Student: How does a nanobody grip a site that mixes greasy loop residues with acidic helix side chains?

Tutor: Nonpolar surfaces gain from being covered, whereas carboxylates resist losing their water unless they find new partners. Our target is a bacterial HEPN domain-containing protein. All structures and binding effects here are model predictions, not experimental findings.

Student: I'll number each chain sequentially, without an antibody scheme.

The target is: MFEELKKQIDAIDGLRDQTAVSGGFARWRKQTEETLKSLYGDESAEVREFTSIYYTPLFLSCRMGDEAFDEAYRNGLEEARTLLSAIVEKVKRRS

The starting nanobody is: DVQLQASGGGSVQAGGSLRLSCVASQNISNFLFMGWYRQVPGSQRERVALIYLGSTDYAGSVEGRFTISRDNAKNSIYLQMNNLKPEDSAVYYCRARASGYYWGQGTQVTVSS

Predicted structure:
Amino acid sequence: MFEELKKQIDAIDGLRDQTAVSGGFARWRKQTEETLKSLYGDESAEVREFTSIYYTPLFLSCRMGDEAFDEAYRNGLEEARTLLSAIVEKVKRRS
Amino acid sequence: DVQLQASGGGSVQAGGSLRLSCVASQNISNFLFMGWYRQVPGSQRERVALIYLGSTDYAGSVEGRFTISRDNAKNSIYLQMNNLKPEDSAVYYCRARASGYYWGQGTQVTVSS
């Protein structure tokens, strides 16, 4: 179970050049959510924190630079990396 | 690689209408966003219309007059331009974010007073 979560952390670097609508990102997000649900339950803080991560801008404006969409996506990926890494570290300290 | 082909420009009198088309070489259902930009000589390109997922937004100067739309079956987006003004004269470009960033070739719009 924790090996699966580590695989999902390791996959993040390969997602950086994709987008929030890509198939690879969609599969990774779903698989990571399923892993967290298996570890902590559907209603856990871990699942809620992961599913609350935004990979898109909070507001749409024609005046935004094109790079703002990629920045929002990559910021979401880094939030995910931080969250999942903290979960893995917490488990290591308990074992 | 994505290719974008813009068309539909031309000359009209003020108050007239034009419809621009942009055809993509790949399935646009997978594009993160598409948009229409315009450029007058000596200025940077400005985005005038944006379609992002299911939402649209416009520059204030064209809101209420221009409408962006898409047809996934034809791999196309459109810009309906109504009540055209001389200030709308520019070269218009479509852009897409897909696997990368792509520009179409420009199409000239000229609005006579």

Each mutant adds binder replacements to the running best. The first has F31→L, S55→T and Y58→N, at positions that graze target V21, L60 and C62, respectively. Does the model say they favour binding?

Tutor: They strongly disfavour it, leaving no reliable pose. Such faint contacts don't explain the loss.

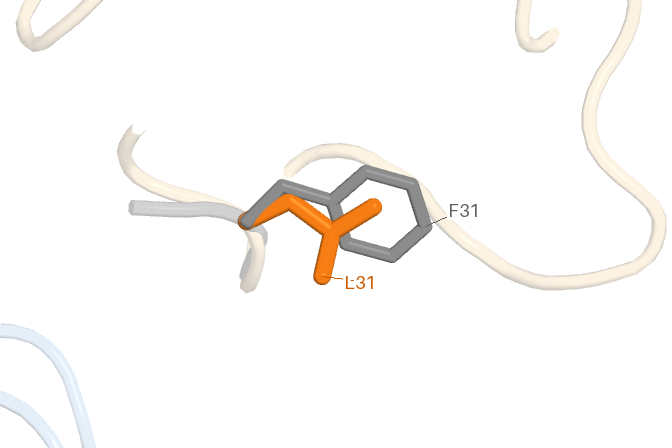
F31→L on the earlier pose, with no target residue near enough to draw; close-ups show old side chains gray, new ones orange and target residues blue. Each close-up shows one of several predicted models, with close polar atoms joined by dashes; the text counts only contacts that most of the models share.

Student: Take L32→N, L53→V and D57→P. L32 rests on target T19 and V21, L53 brushes V21, and D57 lies along target L60, S61 and C62, hydrogen-bonding to C62's backbone. Is predicted binding preserved?

Tutor: No, it's greatly reduced, and placement is uncertain. Asparagine may suit the valine poorly, or proline may distort CDR2.

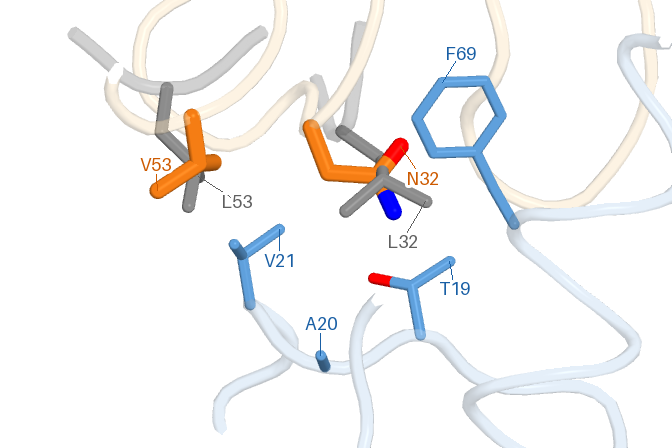
L32→N and L53→V on the earlier pose, beside target T19, V21 and F69.

Student: Y52 covers target T56, L60 and F69, while Y101 hydrogen-bonds to target D70 and D66's backbone. Would Y52→R with Y101→F be expected to outcompete the running best?

Tutor: No, it would lose badly, with no dependable pose. A charge enters a greasy patch and a hydrogen-bonding hydroxyl disappears; either could hurt.

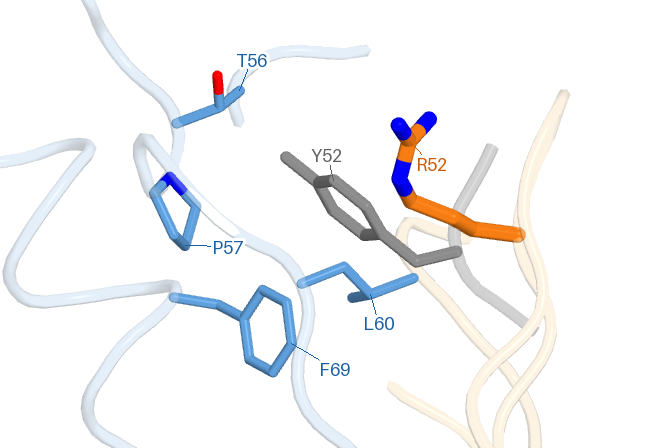
Y52→R on the earlier pose, facing target T56, P57, L60 and F69.

Student: S99, in CDR3, has no steady contact. Up, down or flat: predicted binding after S99→D?

Tutor: Down, without a trustworthy pose. Perhaps the acidic site repels another carboxylate.

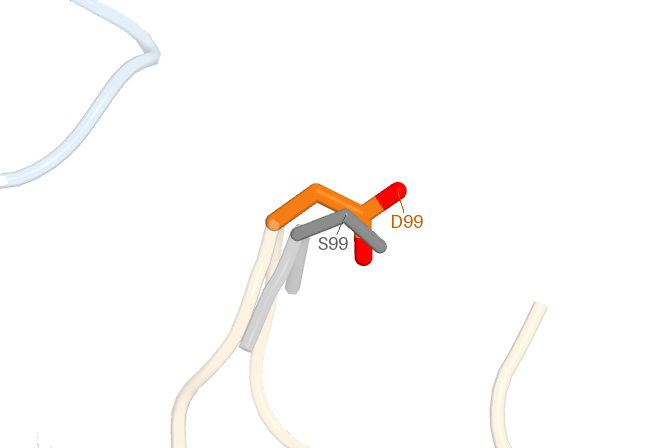
S99→D on the earlier pose, with no target residue near enough to draw.

Student: L32→I and Y52→F alter the residues over target T19 and V21 and over T56, L60 and F69. Do they favour modelled binding?

Tutor: They disfavour it heavily, and no convincing pose emerges. Isoleucine's earlier branch could fit poorly, but the replacements aren't separated here.

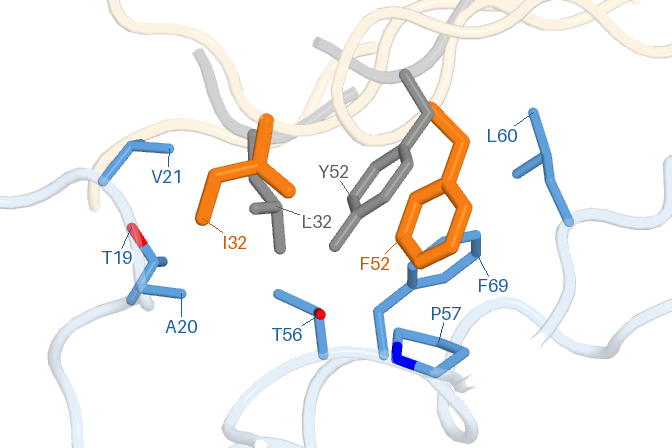
Y52→F and L32→I on the earlier pose, near target T19, V21, L60 and F69.

Student: Next come S55→R, D57→V and S99→N. S55 skims target L60, D57 holds the L60–C62 loop, and S99 touches nothing steadily. Is predicted binding preserved?

Tutor: Preserved and improved, making this the running best. R55 packs against target L60, V57 against L60 and C62, and N99 grazes target D17. The backbone hydrogen bond goes, as do binder L50's contacts with that loop. Added packing or shedding an acid may help, though no replacement can claim the credit alone.

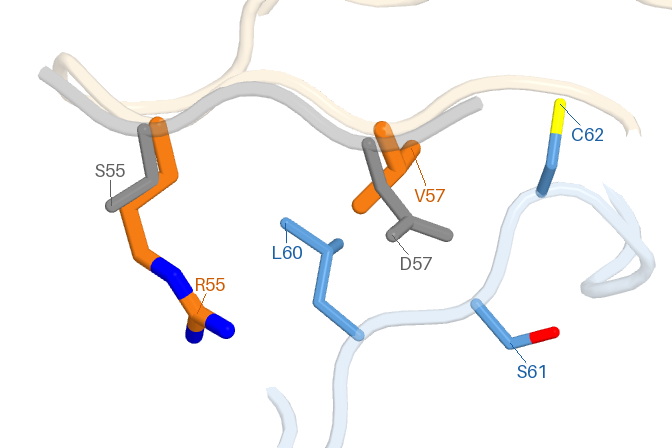
D57→V and S55→R beside target L60, S61 and C62.

Student: F33, in CDR1, sits against target D66 and F69. Would F33→W be expected to outcompete the running best?

Tutor: Yes, plausibly, so it is carried forward. Tryptophan keeps both partners, although binder Y101 loses its bond to D66's backbone. The broader ring probably fills the space better.

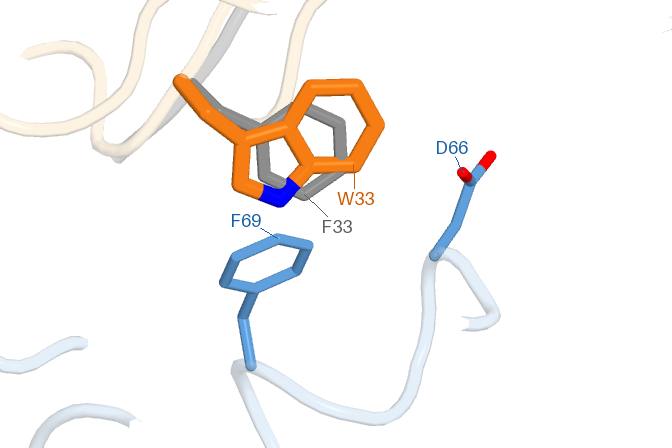
F33→W against target D66 and F69.

Student: Y52 now touches target T56, P57, L60 and F69, and R55 leans on L60. Where does predicted binding go after Y52→F with R55→G?

Tutor: Down. F52 keeps only L60 and F69, and G55 makes no lasting contact. Small gains elsewhere apparently don't repay that lost coverage.

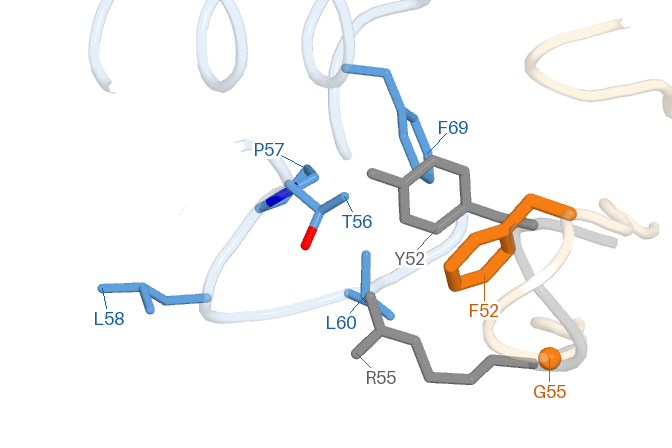
Y52→F and R55→G near target T56, P57, L60 and F69.

Student: Pair that same Y52→F with V57→T, where valine touches target L60 and C62. Is modelled binding favoured?

Tutor: It is, and both replacements stay. F52 covers target T56, L60 and F69. T57 packs along L60, S61 and C62 and restores the bond to C62's backbone; threonine offers valine's shape plus a hydroxyl. Since F52 is acceptable here, suspicion in its earlier pairings shifts toward L32→I and R55→G.

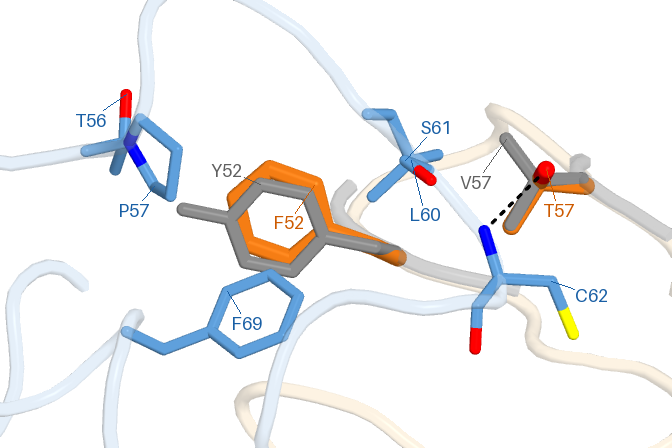
Y52→F and V57→T near target T56, L60, S61, C62 and F69.

Student: R55 rests on target L60, and R97 forms a salt bridge with target D70. Does predicted binding survive R55→G with R97→K?

Tutor: No, it falls sharply, leaving no credible pose. Lysine keeps the charge but lacks arginine's spread of hydrogen-bond donors. Still, losing R55 could also be responsible.

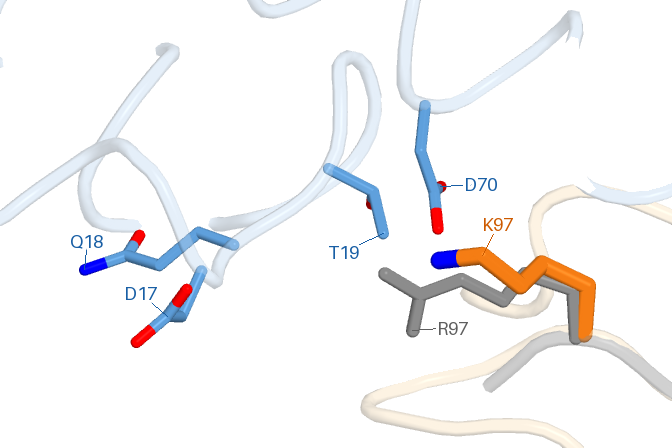
R97→K on the earlier pose, near target D17, Q18, T19 and D70.

Student: Consider W33→F, G54→D and T57→A. W33 meets target D66 and F69, G54 has no steady partner, and T57 bonds to target C62. Would this mutant be expected to beat the running best?

Tutor: No, plausibly it would lose. F33 keeps its partners, D54 finds none, and A57 retains target L60 and S61 but releases C62. Either smaller side chain might be responsible.

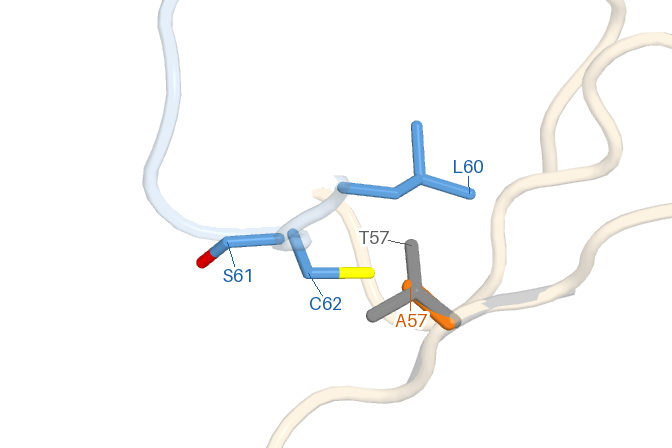
T57→A beside target L60, S61 and C62.

Student: W33 and F52 both contact target F69, among others. Up, down or flat: predicted binding after W33→L with F52→D?

Tutor: Far down, with placement uncertain. Two rings vanish and a carboxylate faces nonpolar surface, probably an expensive exchange.

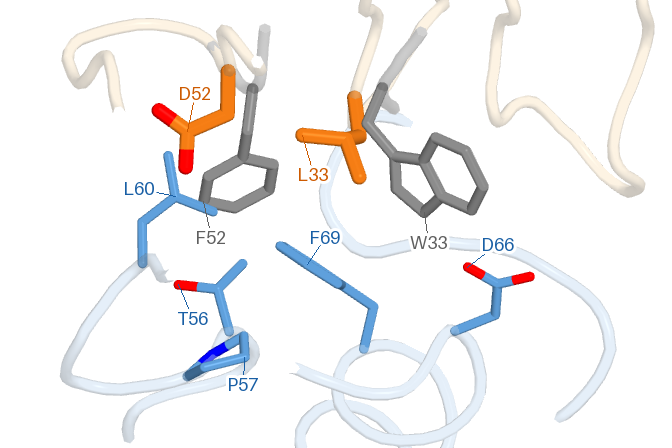
F52→D and W33→L near target T56, L60, D66 and F69.

Student: Suppose we make only G54→D, at the contact-free position, and T57→A, at the target's L60–C62 loop. Does that favour or disfavour modelled binding?

Tutor: Neither, it seems, so the running best stands. D54 stays unpartnered, and both position 57 and binder R47 lose their bonds to target C62, while binder L32 gains target F69. Those bonds appear dispensable here. This mutant differs from the earlier triple only by retaining W33, which points to W33→F as that one's cost.

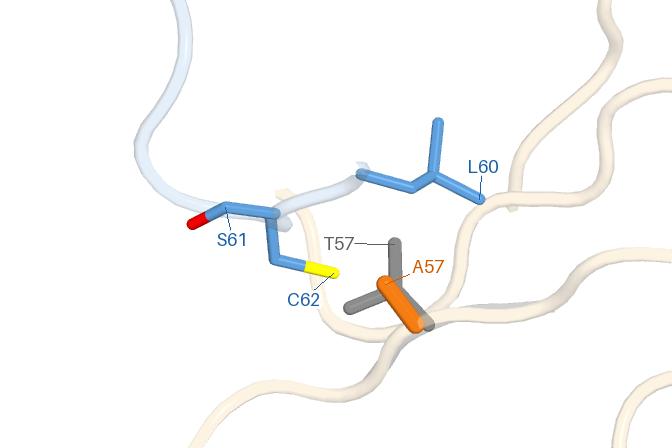
T57→A alongside target L60, S61 and C62.

Student: L32 covers target T19 and V21, and R95, in CDR3, salt-bridges target D66. Is predicted binding preserved with L32→H and R95→N?

Tutor: No, it's much reduced. H32 keeps only V21, N95 loses steady contact, and binder Y37 and Y101 lose their bonds to target D66 and D70, respectively. New contacts form, but the acids seem less well accommodated.

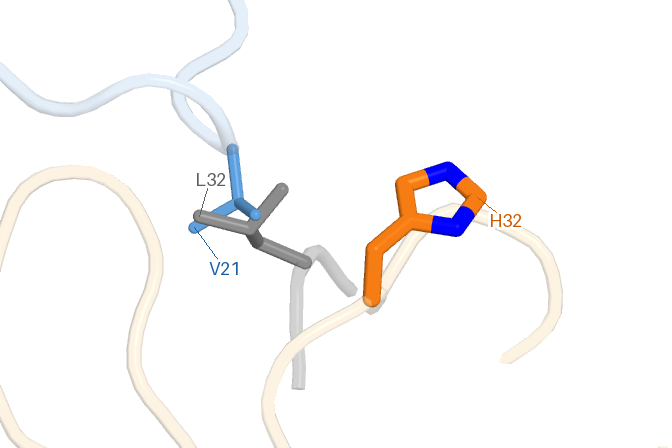
L32→H beside target V21, with the old binder laid onto the new pose.

Student: T57 nestles against target L60, S61 and C62. Would T57→F be expected to outcompete the running best?

Tutor: No, it would lose by a wide margin. F57 touches only L60, and binder R47 stops packing on target C62. Since alanine was tolerated, bulk is a likelier cause than the missing hydroxyl.

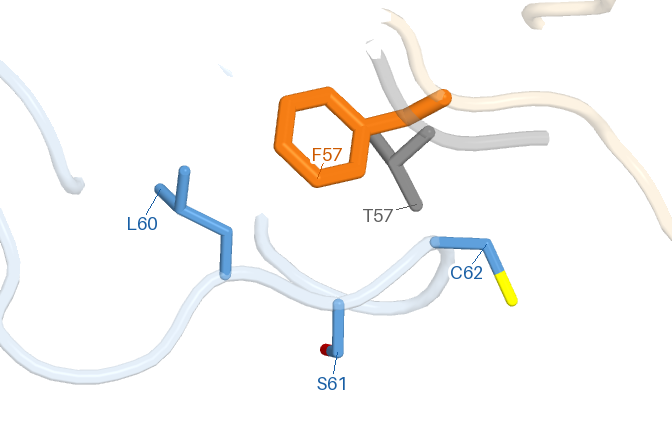
T57→F beside target L60, S61 and C62.

Student: Try G54→E with T57→A, again changing the unpartnered glycine and the threonine bonded to target C62. Which way does predicted binding move?

Tutor: It stays about flat, and neither replacement is kept. E54 finds no partner, A57 touches target L60 and S61, and binder R47 again loses its C62 bond. An acid at 54 seems tolerable, probably because it stays off the interface.

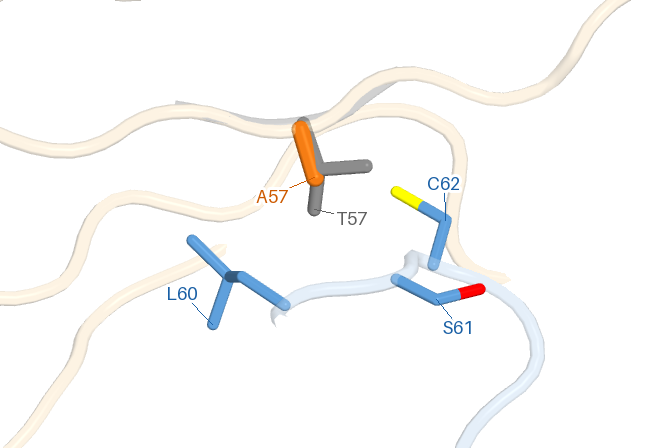
T57→A next to target L60, S61 and C62.

Student: L53 brushes target V21 and T56, R55 packs on target L60, and Y101 touches target D66 and bonds to D70. Do L53→I, R55→N and Y101→D favour modelled binding?

Tutor: They strongly disfavour it. I53 packs on V21, but N55 only skims L60, D101 makes no stable contact, and binder Y37 loses its D66 bond. Repulsion between D101 and the helix acids is plausible, though not isolated.

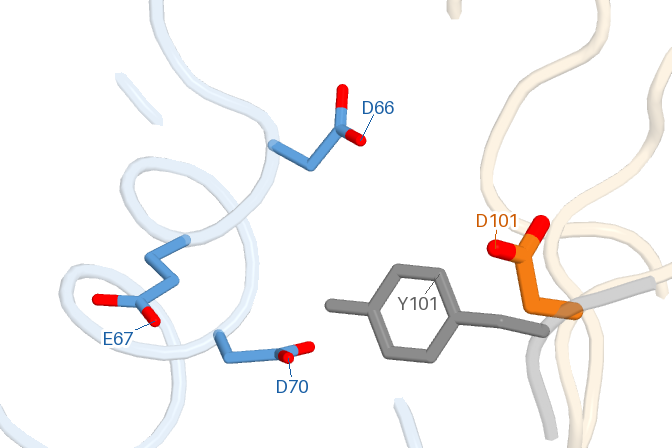
Y101→D near target D66, E67 and D70.

Student: Is predicted binding preserved with R95→H, at the salt bridge to target D66?

Tutor: No, it drops steeply, and the pose becomes unreliable. Histidine is shorter and mostly neutral, so, like asparagine, it probably cannot replace arginine's reach and charge.

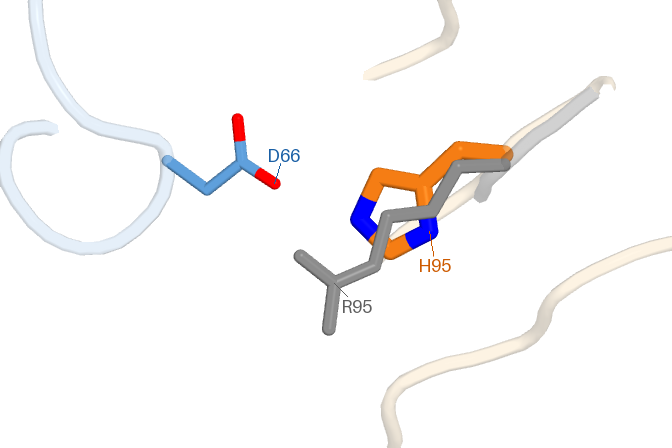
R95→H on the earlier pose, near target D66.

Student: Which design is best overall?

Tutor: The one carrying F33→W, Y52→F, S55→R, D57→T and S99→N. It is predicted to bind far better than the start, with a confidently modelled interface.

Its sequence is: DVQLQASGGGSVQAGGSLRLSCVASQNISNFLWMGWYRQVPGSQRERVALIFLGRTTYAGSVEGRFTISRDNAKNSIYLQMNNLKPEDSAVYYCRARANGYYWGQGTQVTVSS

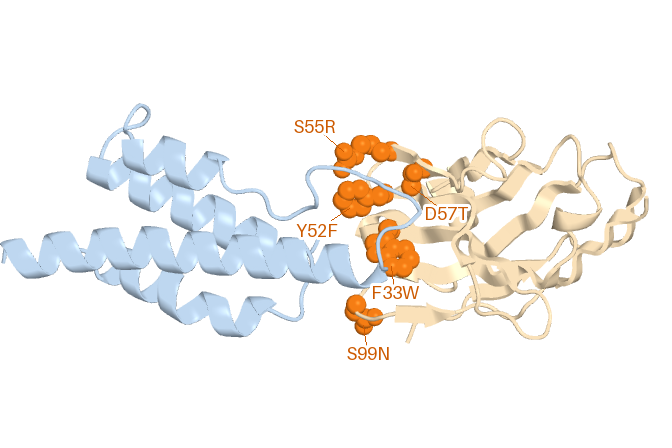
The final complex, with the target pale blue, the binder pale orange and side chains differing from the start as orange spheres.

Student: So what does this target want?

Tutor: The predictions favour cationic and hydrogen-bonding partners for its helix acids: binder R47, R95 and Y37 for target D66, and binder R97 and Y101 for target D70. R95 has the most direct support.

They favour aromatic cover for target F69, from tryptophan at binder 33 and a ring at 52, with L50 alongside and L32 over target T19 and V21. The target's L60–C62 loop suits a long side chain such as arginine at binder 55 and a compact one at 57, where threonine serves well.

They argue against bulk at 57, shorter neutral residues at 95 and acid at 99. Charge at 52, acid at 101 and glycine at 55 also look unfavourable, although those appear only alongside other replacements.